# Mutating a minibinder against a YwqK family antitoxin

A tryptophan on a β-strand marks the binding site of this target, a YwqK family antitoxin from a Flavobacterium toxin-antitoxin system.

Target sequence: MRIKKIAPKIFALLFILTLSGCKTNRIRKNERVGRWVEFDTIEGKIYKSVGRYRNGIGKGTHRQFSDKKLVREEKYKNDICHTIYYHENGKVMTEGYTKMVVTEKEIHWFYNGDWKFYNENGQLLGIRTYENGNAINEIEIQQ

Starting 67-residue minibinder: MKILASKMEFIFIKQIKQLKEKGYPLESHEIVNARATKDDIILKLDVKGIIEYFEFKKENNEFILVE

Structure prediction before any mutation:
């Protein structure tokens, strides 16, 4: 890809768009689009969720925070999502995959594949394997 | 395992609220499987290692827990 010089007016326009024009929480054709920032209160705790949508479907990386600490991260690639939960010390607590199948009549979302569980020192404690949200195997790791 | 807000929990917040109002102990729950149609919602929850299924049927434009 060749780097092209950008005319001063185009550069100024891009700068203005990046500083003043970003909107959040937009809906188009009754579906979420663009960057979304959401707050939810669960059992007295406030969670902040940040992510992007295209045509109502999450894309890229979604993050959730509690008390300014990252508690959950979701990395979407089409209908599959790599999901990570964090301990309060910032180390991975649990990670695995989810899948979402959407048809005209049904939305089906489930844990799928291997889900790994770690202690606060980063040591793998076990692996639980899901098929369509059903635990079909579990291995405890001895150290 | 801590309860963390998820995309699916946001979508089914009214259903989770109904379960709590009925007295189900949902501390540290995870939704591990969810199905939704125009008429039904079925949630599979993991509550501290115990698997629970809950069904909700559409009544007057709301999904109501089937007891």
């Amino acid at each position: 890809m060749r780097i092209k010089k950008i005319a001063p007016k185009i550069f100024a326009l891009l700068f203005i768009l990046t500083l003043s024009g970003c909107k959040t929480n937009r809906i188009r054709k009754n579906e979420r689009v663009g960057r979304w920032v959401e707050f939810d209160t669960i059992e007295g705790k406030i969670y902040k969720s940040v992510g992007r949508y295209r045509n109502g479907i999450g894309k890229g990386t979604h993050r959730q925070f509690s008390d300014k600490k990252l508690v959950r991260e979701e990395k979407y690639k089409n209908d599959i999502c790599h999901t990570i939960y964090y301990h309060e010390n910032g180390k991975v607590m649990t990670e695995g995959y989810t899948k979402m199948v959407v048809t005209e009549k049904e939305i089906h979302w489930f844990y799928n594949g291997d889900w790994k569980f770690y202690n606060e020192n980063g040591q793998l404690l076990g692996i639980r394997t899901y098929e369509n949200g059903n635990a079909i195997n579990e291995i405890e790791i001895q150290q | 395992m801590k309860i963390l807000a998820s995309k699916m929990e946001f979508i089914f917040i009214k259903q989770i609220k109904q379960l709590k109002e009925k007295g189900y102990p949902l501390e540290s729950h995870e939704i591990v499987n969810a199905r939704a149609t125009k008429d039904d919602i079925i949630l599979k929850l993991d509550v501290k290692g115990i698997i629970e299924y809950f069904e909700f049927k559409k009544e007057n434009n709301e999904f109501i827990l089937v007891e």

That tryptophan is target W109, and the binder's first strand pairs with the strand that carries it. Each step mutates the best design so far, called the template. All structures and outcomes here come from computation rather than experiment.

## Step 1

Might the variant with R to N at position 35 and A to L at position 36 bind the target more poorly?

Result: Yes, much poorer binding is expected. In the template's first strand, R35 forms a salt bridge with target E106 and a hydrogen bond with target H108, while the A36 backbone pairs with target I107. The variant cannot be placed reliably, possibly because asparagine lacks arginine's reach, though either mutation could contribute. The starting design remains the template.

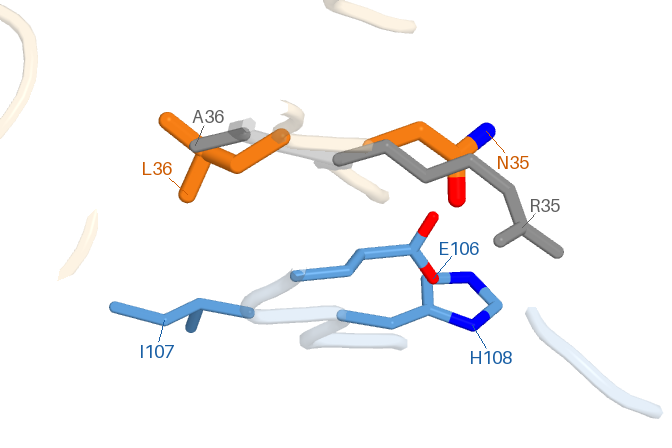
R to N at position 35 and A to L at position 36 on the earlier pose, with old side chains gray, new ones orange and target E106, I107 and H108 blue. The close-ups each come from a single predicted structure, whose polar contacts are dashed; the description keeps to bonds found in a majority of the models.

## Step 2

After S to G at position 6 and N to D at position 33, does the binder bind more or less avidly?

Result: More avidly, the prediction suggests. In the binder's first helix, S6 only grazes target R72, whereas G6 makes a backbone hydrogen bond to target Y76. Binder D33 keeps the hydrogen bond to target H108 but loses that to N132, and binder D46 gains one to target Y130. The credit cannot be divided, and both mutations enter the template.

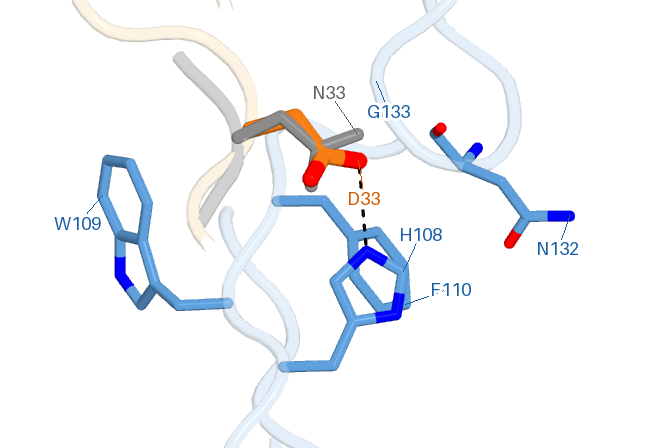
N to D at position 33, with target H108, F110 and N132.

## Step 3

Is F to S at position 10 with V to W at position 32 affinity-enhancing, affinity-reducing or affinity-neutral?

Result: Affinity-reducing, as modelled. Binder F10 rests against target D40, I42, Y47 and Q64, a patch that little serine leaves. Binder W32 keeps the backbone pairing with target Y111 and reaches further, to R128 and A135, but the binder shifts. Lost helix packing or added strand bulk may be responsible. The template stays.

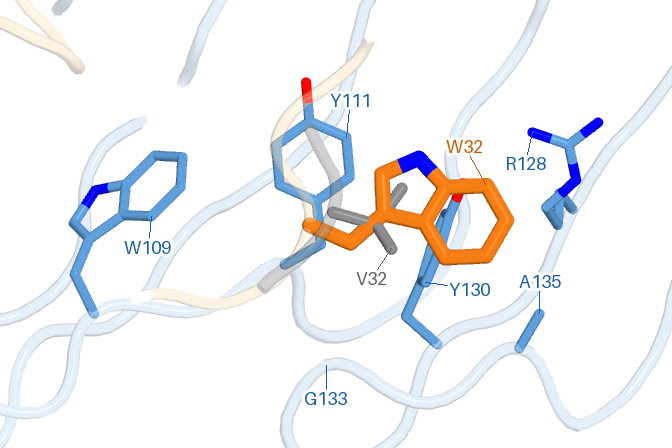
V to W at position 32, with target Y111, R128, Y130 and A135.

## Step 4

How does the variant with T to E at position 37 and K to L at position 44 bind compared with the template?

Result: It is predicted to bind more weakly. Binder loop residue T37 touches target E106, so glutamate there brings two negative charges together. On the binder's second strand, leucine cannot replace the hydrogen bonds from K44 to target G133 and N134. Both changes are plausible costs, and neither is kept.

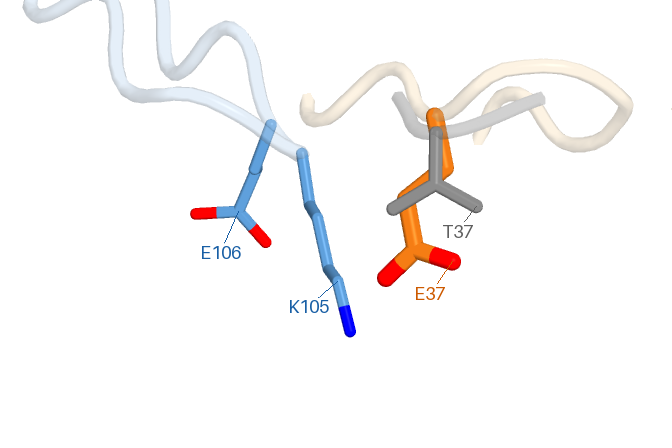
T to E at position 37, with target K105 and E106.

## Step 5

Do L to Y at position 4 and D to P at position 33 leave binding better or worse?

Result: Far worse, by prediction. In the template, L4 contacts target R32 and Y53, and D33 hydrogen-bonds to target H108. No dependable complex emerges for the variant. Proline lacks an amide hydrogen and may distort the pairing strand, although the tyrosine could also matter. Both are dropped.

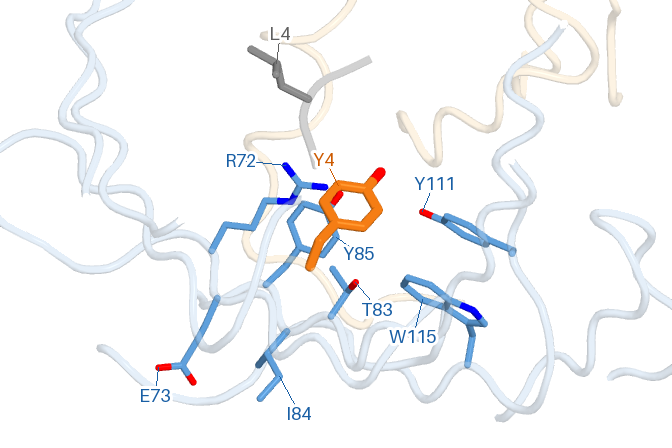
L to Y at position 4 on the earlier pose, with target R72, Y85, Y111 and W115.

## Step 6

Might S to L at position 28 with A to I at position 36 be expected to give poorer binding?

Result: No; better binding is expected. Binder S28 has no lasting contact, whereas the L28 backbone hydrogen-bonds to target Y85. Binder I36 preserves the pairing with target I107, and binder M1 gains contact with target K105, E106 and I107. β-branched isoleucine suits strands and may steady this one, though its effect is not isolated. Both mutations join the template.

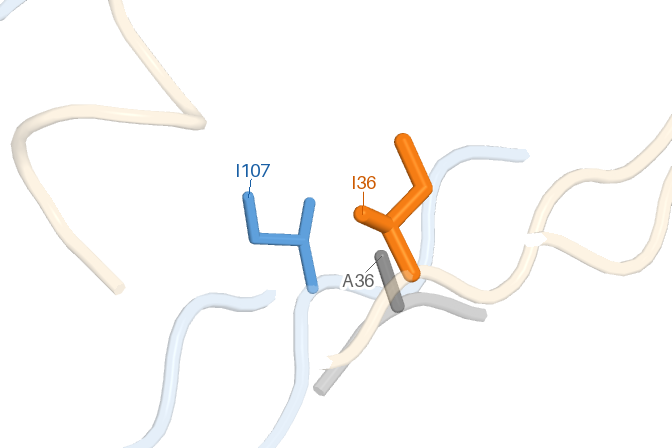
A to I at position 36, with target I107.

## Step 7

After M to F at position 1 and F to K at position 12, is binding more or less avid?

Result: Apparently neither; predicted binding looks unchanged. Binder F1 covers target K105, E106 and I107 much as methionine does. Binder K12 lies against target W109 as phenylalanine does, perhaps using its long hydrocarbon stem. The template is retained.

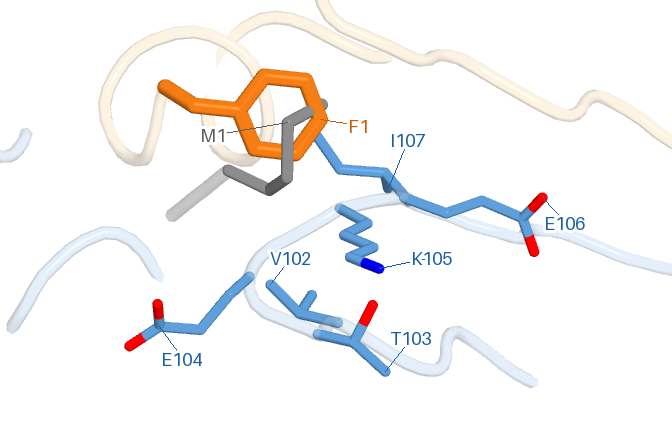
M to F at position 1, with target T103, K105, E106 and I107.

## Step 8

Does G to I at position 6 with I to Y at position 36 count as affinity-enhancing, affinity-reducing or affinity-neutral?

Result: Affinity-reducing, according to the computation. In the current template, the G6 backbone hydrogen-bonds to target R32 and Y53, while I6 holds no stable contact. Binder Y36 still pairs with target I107, but binder K2 loses its salt bridge to target E31. The losses suggest a disturbed helix, and neither mutation is kept.

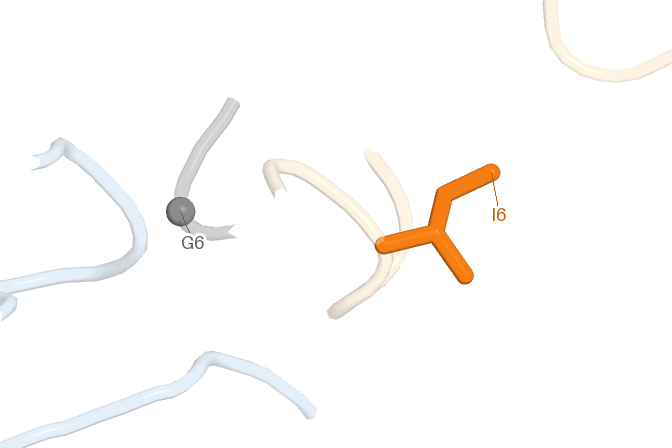
G to I at position 6, with the old binder laid onto the new pose and no target residue near enough to draw.

## Step 9

With I to D at position 13 and I to R at position 36, how does binding compare with the template's?

Result: It is predicted to be about the same. Binder D13 gives up isoleucine's contact with target I42, while binder K7 gains a salt bridge to target E74. Binder R36 maintains the pairing with target I107, probably because backbone bonds can accommodate different side chains. The template stands.

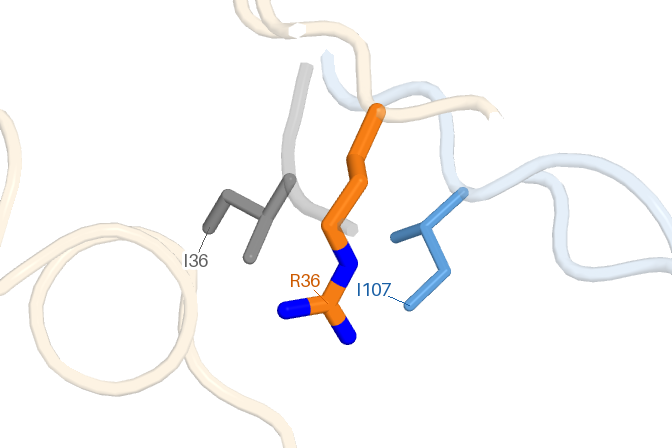
I to R at position 36, with target I107.

## Step 10

Is binding better or worse after M to W at position 1 and R to D at position 35?

Result: Much worse, as computed. The template's M1 and R35 both touch target E106, the arginine through a salt bridge. The variant finds no trustworthy placement. Aspartate would turn that attraction into repulsion, a likely cause, although bulky tryptophan may share the blame. Neither is carried forward.

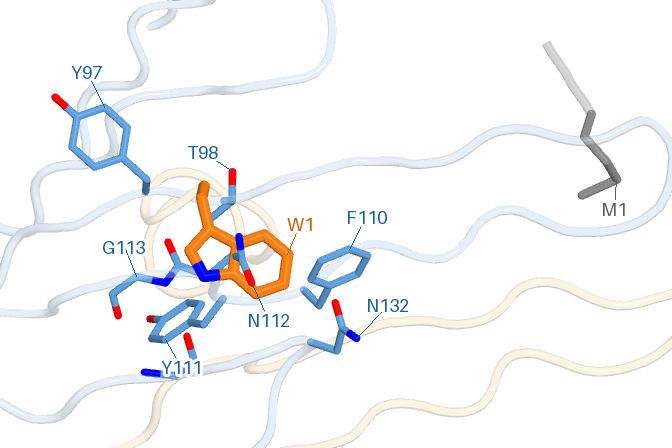
M to W at position 1 on the earlier pose, with target Y97, F110, Y111 and Y130.

## Step 11

Might the variant with V to T at position 32 and R to E at position 35 bind more poorly?

Result: Yes, poorer binding is expected. Binder T32 retains valine's contacts and adds a hydrogen bond to the backbone of target G133. Binder E35, however, sets a negative charge beside target E106 in place of the salt bridge, and the binder moves. Repulsion is again a reasonable suspect. The template stays.

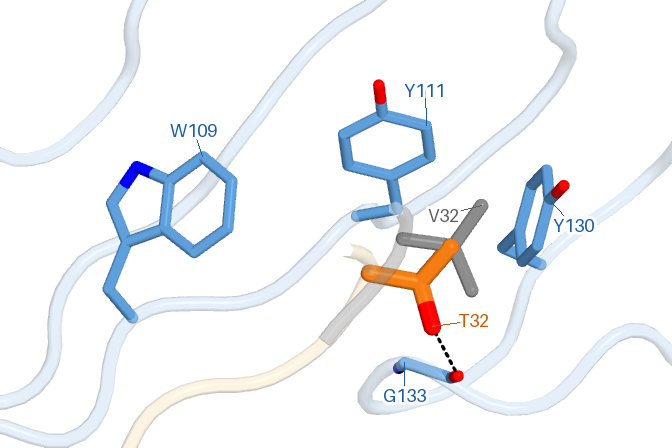
V to T at position 32, with target Y111, Y130 and G133.

## Step 12

After V to M at position 32 and G to W at position 49, does the binder bind more or less avidly?

Result: Far less avidly, in the prediction. Binder M32 touches target Y111 and Y130, as valine does. Binder loop residue G49 only brushes target R128, whereas W49 meets target E138, and some distant helix contacts disappear. The contacts do not explain so large a drop. Both mutations are discarded.

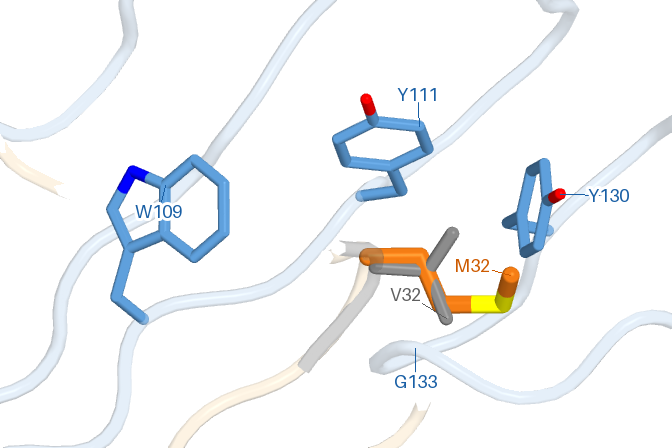
V to M at position 32, with target W109, Y111 and Y130.

## Step 13

Is H to W at position 29 with R to S at position 35 affinity-enhancing, affinity-reducing or affinity-neutral?

Result: Strongly affinity-reducing, by prediction. Binder H29 nestles against target Y85 and M93 and makes a backbone hydrogen bond to Y111; tryptophan loses all of this. Binder S35 hydrogen-bonds to target E106 but lacks arginine's salt bridge and packing. The binder shifts, perhaps because both ends of its strand loosen. The template is unchanged.

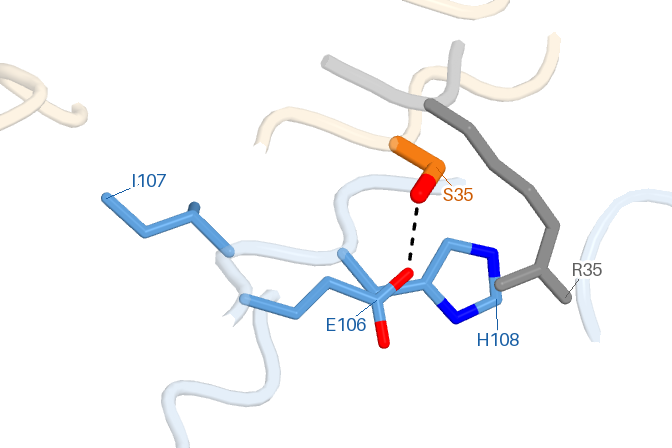
R to S at position 35, with target E106, I107 and H108.

## Step 14

How does the variant with A to L at position 5 and D to P at position 33 bind relative to the template?

Result: It is expected to bind far more weakly. The template's small A5 fits against target M100 and I107, and its D33 against target H108 and F110. The variant has no reliable bound arrangement. The echo of step 5 points toward proline, though leucine might also crowd the helix. Neither is kept.

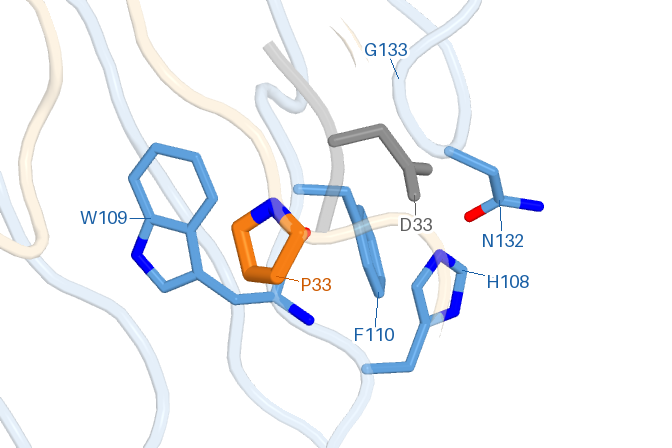
D to P at position 33 on the earlier pose, with target H108, W109 and F110.

## Step 15

Do G to L at position 6 and I to S at position 31 leave binding better or worse?

Result: Much worse, as modelled. Binder L6 trades glycine's hydrogen bonds for a different patch, including target Y85, W115 and F117. Binder S31 touches target Y130, whereas I31 lies against target W109. The new contacts probably reflect a displaced binder rather than a closer fit. The template stands.

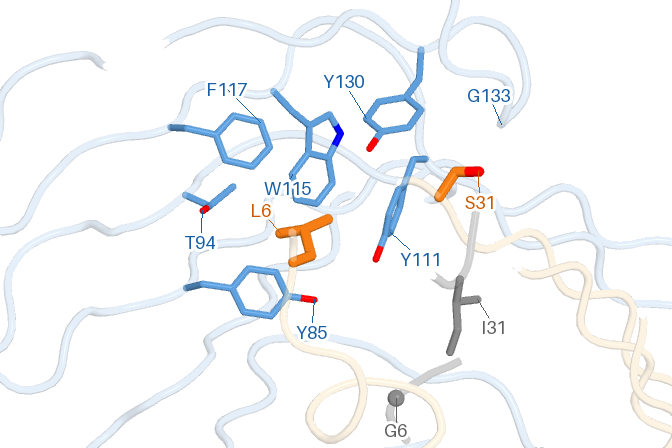
G to L at position 6 and I to S at position 31, with the old binder laid onto the new pose beside target Y85, W115, F117 and Y130.

## Step 16

Might D to N at position 33 with R to Y at position 35 give poorer binding?

Result: No; predicted binding is similar. Binder N33 keeps the hydrogen bond to target H108. Binder Y35 loses the salt bridge but still spans target E106 and H108, hydrogen-bonding to the latter. This suggests that reach and packing can serve here without a positive charge. The template is retained.

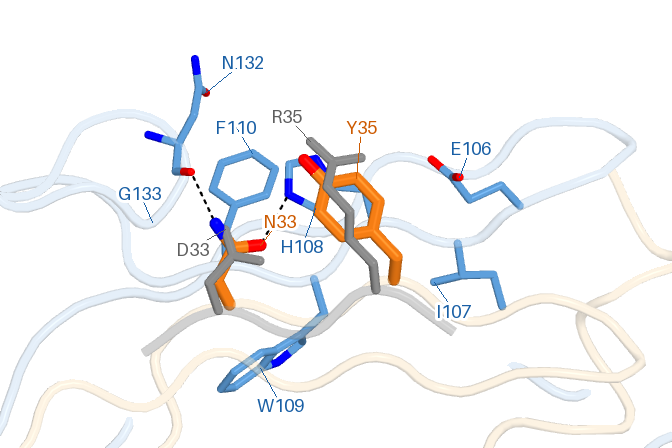
D to N at position 33 and R to Y at position 35, with target E106, H108 and N132.

## Step 17

After I to E at position 3 and E to F at position 9, is binding more or less avid?

Result: More avid, the computation suggests. Binder I3 scarcely reaches the target, whereas E3 forms a salt bridge with target R32. Binder E9 hydrogen-bonds to target Y53 and H62 but sits near the like-charged E74; F9 instead settles against target Y47, Q64, V71 and R72. Charge matching and aromatic packing may both help, and both mutations enter the template.

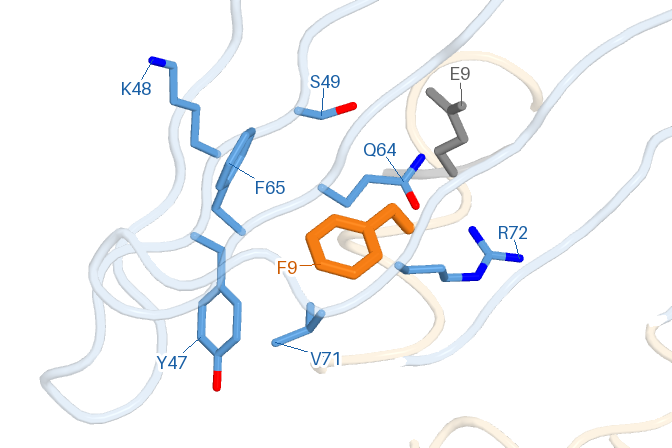
E to F at position 9, with target Y47, Q64, V71 and R72.

## Step 18

Is F to K at position 10 with D to N at position 33 affinity-enhancing, affinity-reducing or affinity-neutral?

Result: Affinity-neutral, as predicted. Binder K10 exchanges phenylalanine's broad contact with target E38, F39, D40, Y47 and S49 for packing and a salt bridge at D40, which may compensate. Binder N33 still engages target H108 and F110. The template stays.

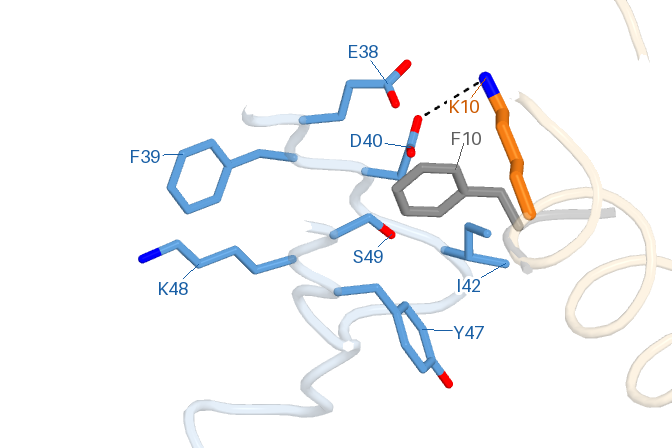
F to K at position 10, with target E38, D40, Y47 and S49.

## What this target wants from a binder

The best design comes from step 17 and carries the mutations of steps 2, 6 and 17. It is predicted to bind far better than the start, with a confidently modelled interface.

Final sequence: MKELAGKMFFIFIKQIKQLKEKGYPLELHEIVDARITKDDIILKLDVKGIIEYFEFKKENNEFILVE

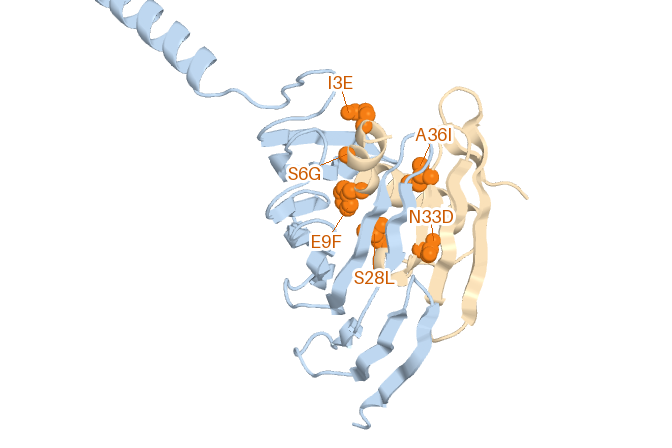
The final complex, with the target pale blue, the binder pale orange and side chains that differ from the start as orange spheres.

The predictions favor a binder strand whose positions 32, 34 and 36 pair through the backbone with target Y111, W109 and I107. Side-chain preferences are inferences, since every step combines mutations. They point to compact valine at binder position 32, aspartate or asparagine at 33, long arginine or tyrosine at 35, and isoleucine at 36, where arginine is also tolerated. Nearby, binder L28 and H29 cover target Y85, binder I31 covers target W109, and binder K44 and D46 supply hydrogen bonds.

Along the binder's helix, the predictions favor small residues at 5 and 6, glutamate at 3 facing target R32, phenylalanine at 9 against target Y47, and phenylalanine or lysine at 10 beside target D40.

They disfavor binders with proline at 33, short side chains at 35, acidic residues at 35 or 37 near target E106, or added bulk at 6, 29, 32 and possibly 49.